Biochemist: What surface does this minibinder cover on its target, a fimbrial protein from Providencia hangzhouensis?

The target, possibly a single domain, is: MHTATRKSVQISFNGTTVDGKPGLLANTAGAGSANVGLQLFNPDGSPLEIGALSSKVDLTDTTTIPLSVDYKSIGAVVTAGKVQSVANFMLTYN

The starting binder is: GYVIESVTFEPQEAPGERARLTIVLVRVDDDAPPVDEGTVSFPQTLTDEDLRAYPVDGIEVTIVN

Structural biologist: A long, largely hydrophobic strip between two target strands. Binder strand 2 pairs with the backbone from target D61 to V69, and strand 3 and its adjoining loop follow target G81 to Y93. All structures and effects on binding here come from computational predictions of the interface, not from measurements.

Biochemist: What does Y2→W + S41→E do to the binder?

Structural biologist: Predicted affinity holds steady. Tryptophan keeps tyrosine's contacts with target L59, T60 and Y93, while glutamate settles against target V86. The starting design remains the running best.

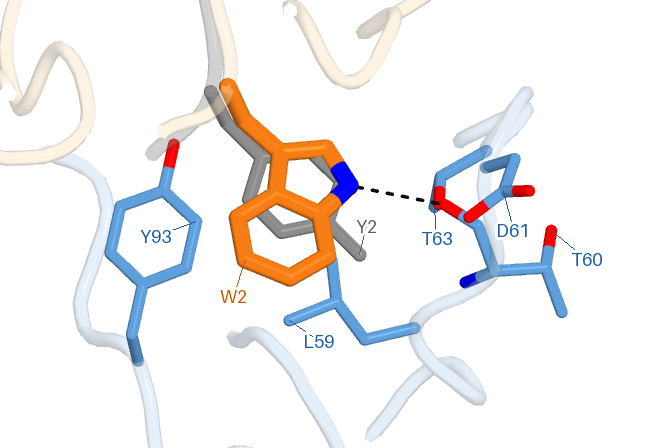
Y2→W beside target L59, T60 and Y93, with the old side chain gray, the new one orange and target residues blue. The close-ups each come from a single predicted structure, whose polar contacts are dashed; the description keeps to bonds found in a majority of the models.

Biochemist: And D36→F + F42→I?

Structural biologist: Predicted affinity is about the same, so neither stays. Both positions retain their backbone hydrogen bonds. Isoleucine keeps target L38 but gives up the ring's packing against target L25, V69 and S85, apparently tolerably.

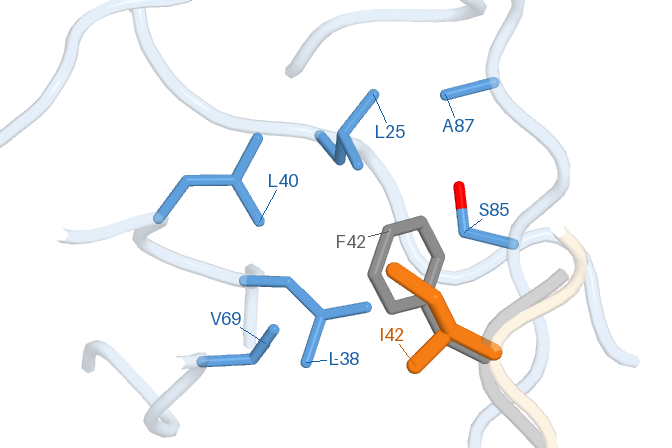
F42→I among target L25, L38, V69 and S85.

Biochemist: What about V56→A + I59→L, in a binder loop?

Structural biologist: No real change in predicted affinity. Position 56 has no stable partner either way, and leucine loses isoleucine's contact with target V78, suggesting that contact is dispensable.

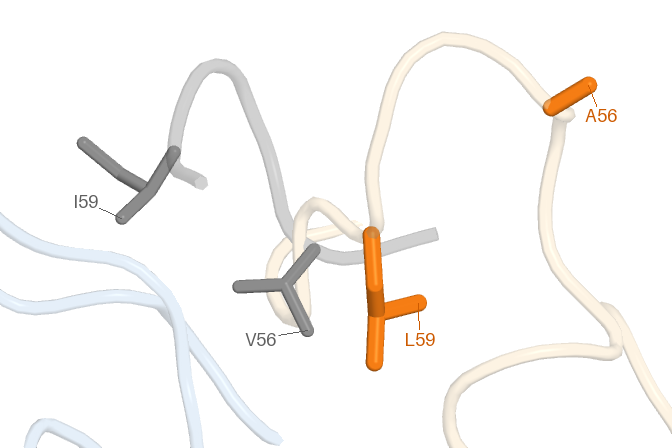
V56→A + I59→L, with the old binder overlaid on the new pose.

Biochemist: Suppose the design carries T47→V + I59→Y.

Structural biologist: It ties with the start in predicted affinity. Position 47 still only grazes target A80, and tyrosine trades target V78 for S73 and G75.

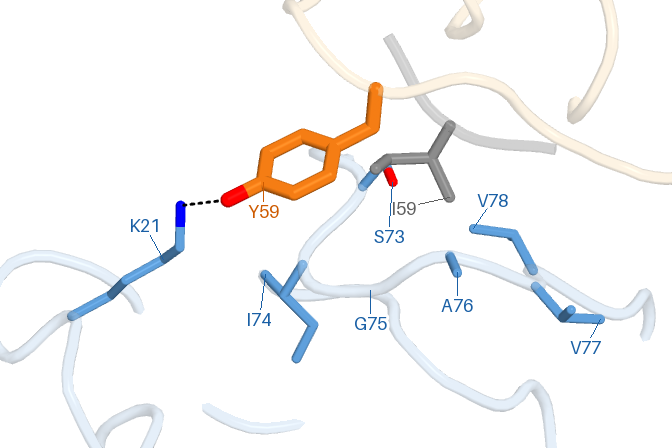
I59→Y near target S73, G75 and V78.

Biochemist: How does L21→F + V35→A + I59→K + V61→I fare?

Structural biologist: Predicted affinity stays level, and nothing carries forward. Phenylalanine adds target L40, S68 and V69 to leucine's partners, and alanine preserves the backbone bond to target Y93. Lysine moves to target S73 as binder I61 takes over target V78. Elsewhere, binder R18 loses its salt bridge.

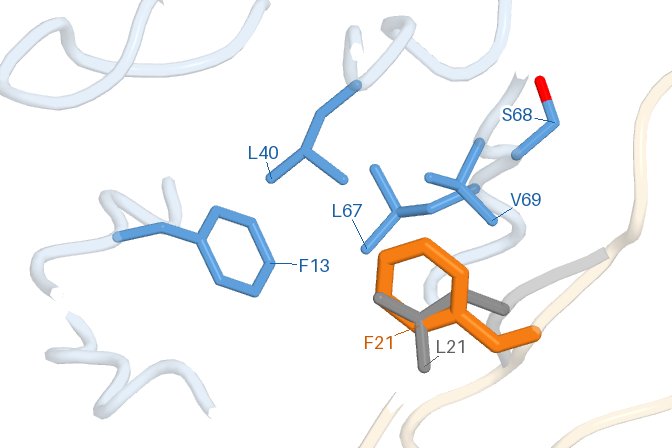
L21→F with target F13, L40, L67 and V69.

Biochemist: And P43→V + L46→F, in strand 3?

Structural biologist: Predicted affinity rises, making this the running best. The contacts don't explain why: valine, like proline, hardly meets the target, and phenylalanine keeps target Y71 and V83 but loses V36. Valine may suit a strand better than proline, though neither swap is isolated.

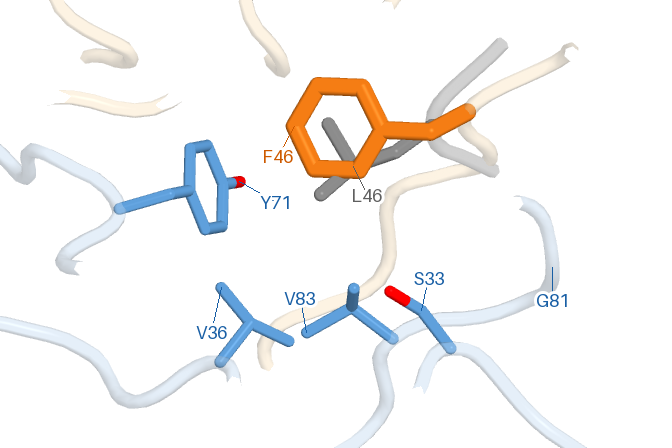
L46→F near target V36, Y71 and V83.

Biochemist: Building on that, what does Q44→M + D48→A do?

Structural biologist: It leaves predicted affinity much as it is, so neither is kept. Methionine exchanges glutamine's hydrogen bond to target Y71 for hydrophobic contact with target L38. Position 48 remains peripheral.

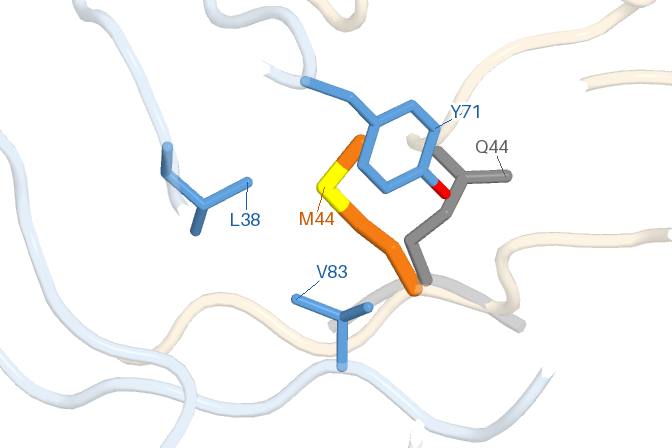
Q44→M beside target L38, Y71 and V83.

Biochemist: What about F9→Q + I59→P?

Structural biologist: Predicted affinity hardly moves. Glutamine abandons the ring's contact with target V69, and position 59 just brushes target S73 before and after.

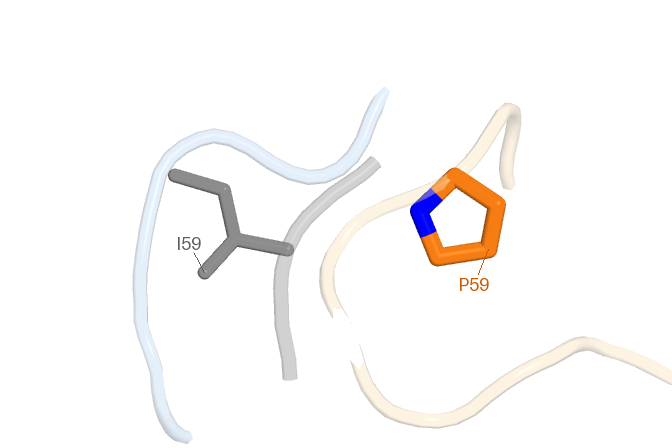
I59→P, with the old binder overlaid on the new pose.

Biochemist: And R18→Y + G38→N?

Structural biologist: Predicted affinity falls. Tyrosine loses arginine's salt bridge to target D70 and hydrogen bond to target G45. Asparagine puts a polar side chain against target F89, where glycine has none. Either could contribute.

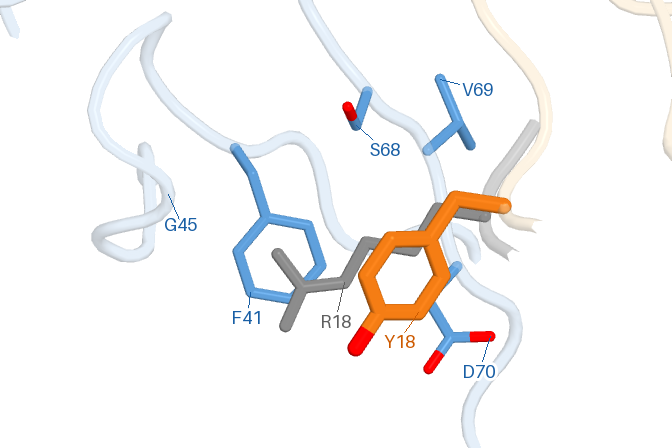
R18→Y near target F41, G45 and D70.

Biochemist: How about S41→E + F42→L + F46→L + V56→A?

Structural biologist: The design matches the running best in predicted affinity. Glutamate gains a hydrogen bond to target Q84, binder L42 retains target L38 and V69, and alanine lets go of target K72 and S73. Binder L46 keeps phenylalanine's partners, so a ring seems unnecessary there.

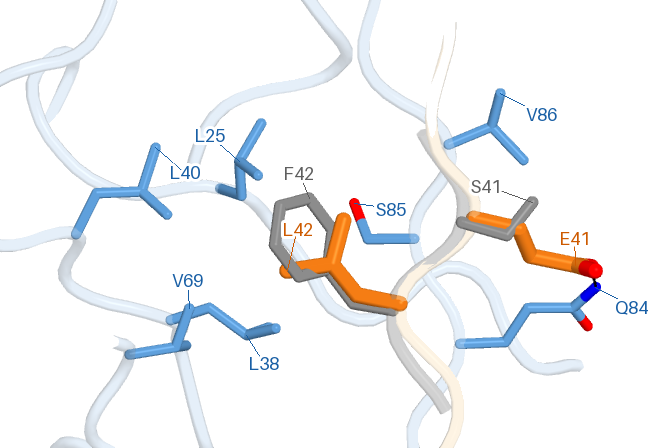
S41→E + F42→L with target L38, V69, Q84 and V86.

Biochemist: What comes of A19→I + V40→I?

Structural biologist: No appreciable shift in predicted affinity. Side chain 19 moves from target V69 to Y71, and side chain 40 adds target F89 to F13 and A87. The extra bulk appears to fit without helping.

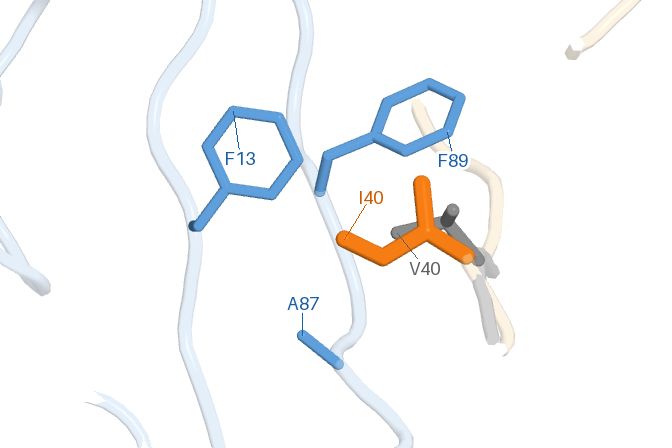
V40→I among target F13, A87 and F89.

Biochemist: And L25→F + V26→S + R27→W + V61→M?

Structural biologist: Here predicted affinity falls. Phenylalanine reaches beyond leucine's partners to target L59, I65 and Y93, and serine bonds to target T62. However, tryptophan forfeits the salt bridge to target D61, and methionine finds no lasting partner. Lost charge pairing or crowding at 25 could be responsible.

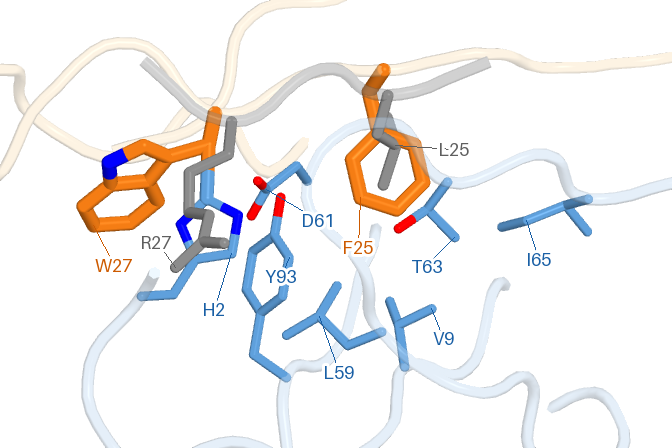
L25→F + R27→W near target V9, D61, I65 and Y93.

Biochemist: What does L25→Q + F46→L give?

Structural biologist: A fall in predicted affinity. Glutamine hydrogen-bonds to target Y93 but leaves the hydrophobic target residues V9 and L91. Position 46 keeps its contacts and accepts leucine in other designs, so I suspect the glutamine.

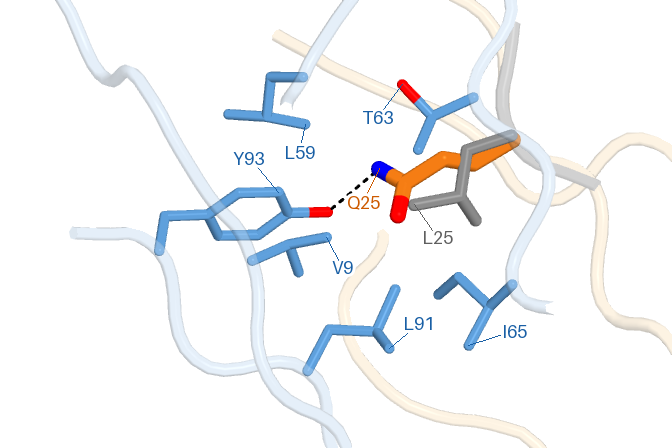
L25→Q beside target V9, L91 and Y93.

Biochemist: And A19→F + I23→M + F42→W + V61→R?

Structural biologist: Predicted affinity falls below the running best. Phenylalanine adds target Y71, methionine adds target I11 and L91, and arginine pairs with target D70. Tryptophan, though, loses target L25 and L40. The enlarged side chains may fit poorly together, but none can be singled out.

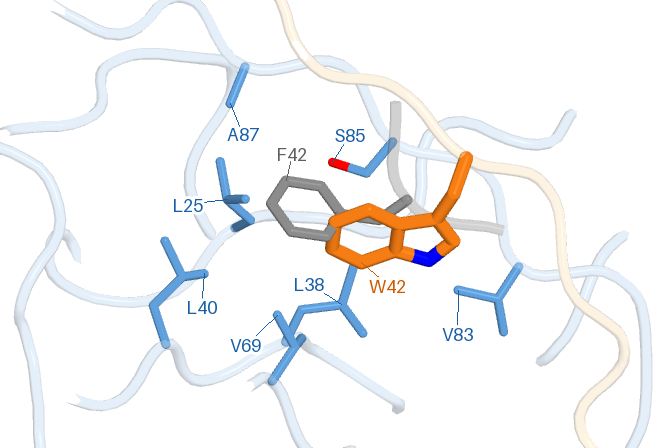
F42→W among target L25, L38, L40 and V69.

Biochemist: What about R18→Y + V26→D?

Structural biologist: Predicted affinity is essentially unchanged. Tyrosine again sacrifices the salt bridge, while aspartate gains a hydrogen bond to target T62. That points to G38→N in the earlier pairing, unless aspartate compensates here.

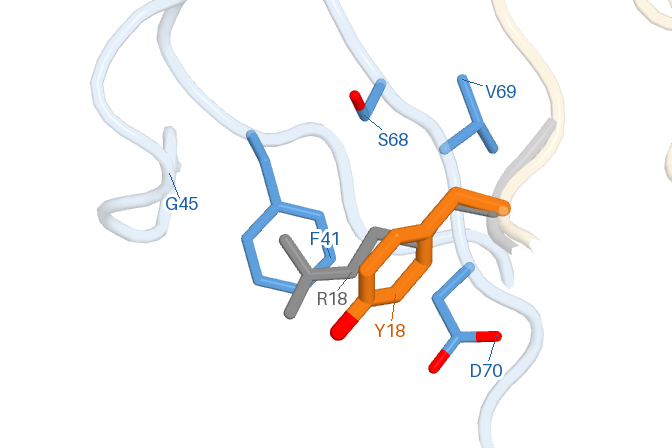
R18→Y beside target S68, V69 and D70.

Biochemist: How does I23→V + F42→L + L51→F + D57→N compare?

Structural biologist: About even in predicted affinity. Positions 23 and 51 keep their partners, and leucine holds target L38 and V69. Asparagine replaces a salt bridge to target K72 with a hydrogen bond to target D70.

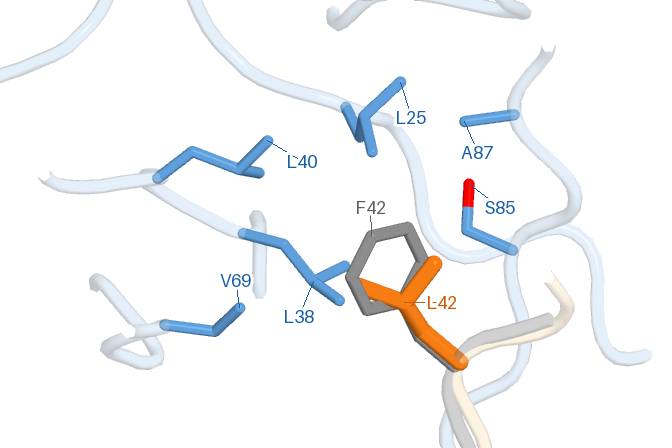
F42→L near target L25, L38, L40 and V69.

Biochemist: And L25→Y + F42→Y?

Structural biologist: Predicted affinity falls sharply. Binder Y25 hydrogen-bonds to target Y93 but loses target V9; binder Y42 bonds to target Y71 but loses target L25 and L40. Hydroxyl-bearing rings probably suit these greasy sites poorly, though each one's share is unknown.

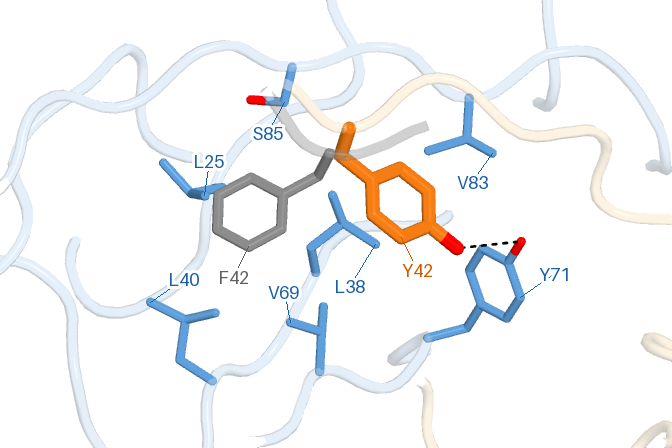
F42→Y with target L25, L38, L40 and Y71.

Biochemist: What happens with E37→R + Q44→M + T45→E + F46→L?

Structural biologist: Predicted affinity rises, and this becomes the running best. Positions 37 and 45, previously marginal, now lie against target M90 and K82, respectively. Methionine reaches target L38, and leucine trades target V83 for S33. The swaps at 44 and 46 also appear in neutral designs, so the other two, or the combination, may matter. Glutamate plausibly complements the lysine's charge, although no salt bridge is modelled.

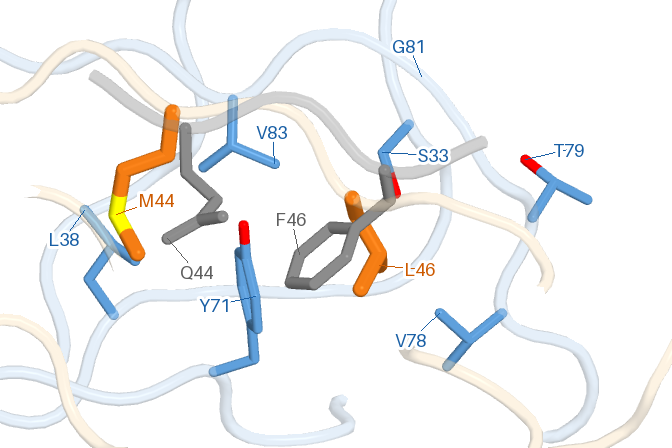
Q44→M + F46→L near target S33, L38, Y71 and V83.

Biochemist: From there, what about D48→R + V64→N?

Structural biologist: Predicted affinity stays put, so neither is adopted. Position 48 still only skims target A80, and position 64 loses a faint contact with target V77.

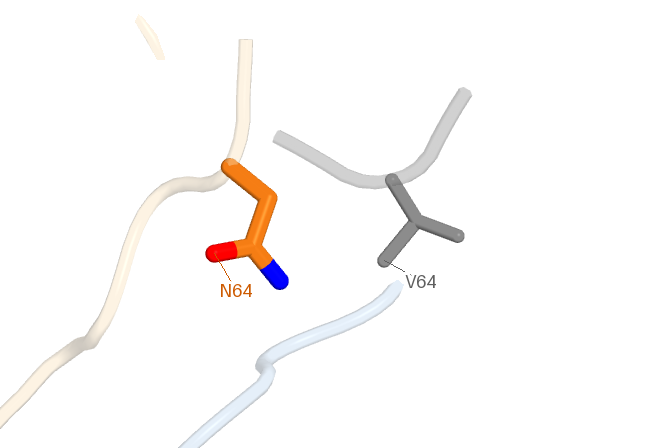
V64→N, with the old binder overlaid on the new pose.

Biochemist: Which design is best overall?

Structural biologist: The one carrying E37→R + P43→V + Q44→M + T45→E, with position 46 back to leucine. Its predicted affinity exceeds the start's, and its interface is confidently modelled.

Its sequence is: GYVIESVTFEPQEAPGERARLTIVLVRVDDDAPPVDRGTVSFVMELTDEDLRAYPVDGIEVTIVN

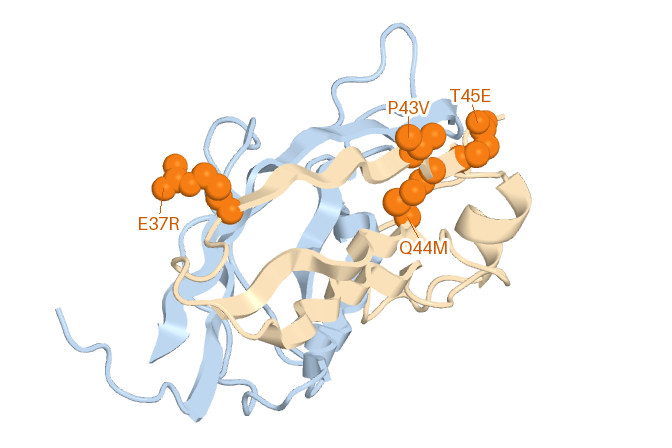
The whole final complex, with the target pale blue, the binder pale orange and side chains that differ from the start as orange spheres.

Biochemist: So what does this target want from a binder?

Structural biologist: The predictions favor two strands paired with the target's backbone, with hydrophobic side chains along the strip between: binder L21, I23, L25, V40, F42, M44 and L46. They also favor R37, V43 and E45 on binder strand 3, though only as parts of combinations.

Binder position 25 looks most demanding: leucine suits target V9 and L91, and every design replacing it loses predicted affinity, always alongside other swaps. Position 42 accepts phenylalanine, leucine or isoleucine, whereas tryptophan and tyrosine appear only in designs predicted to bind more weakly. The predictions also lean toward keeping binder G38 small and binder R27 paired with target D61. They show little reward for changing peripheral positions such as 48 and 59, and argue against buying hydrogen bonds at the expense of hydrophobic fit at 25 and 42.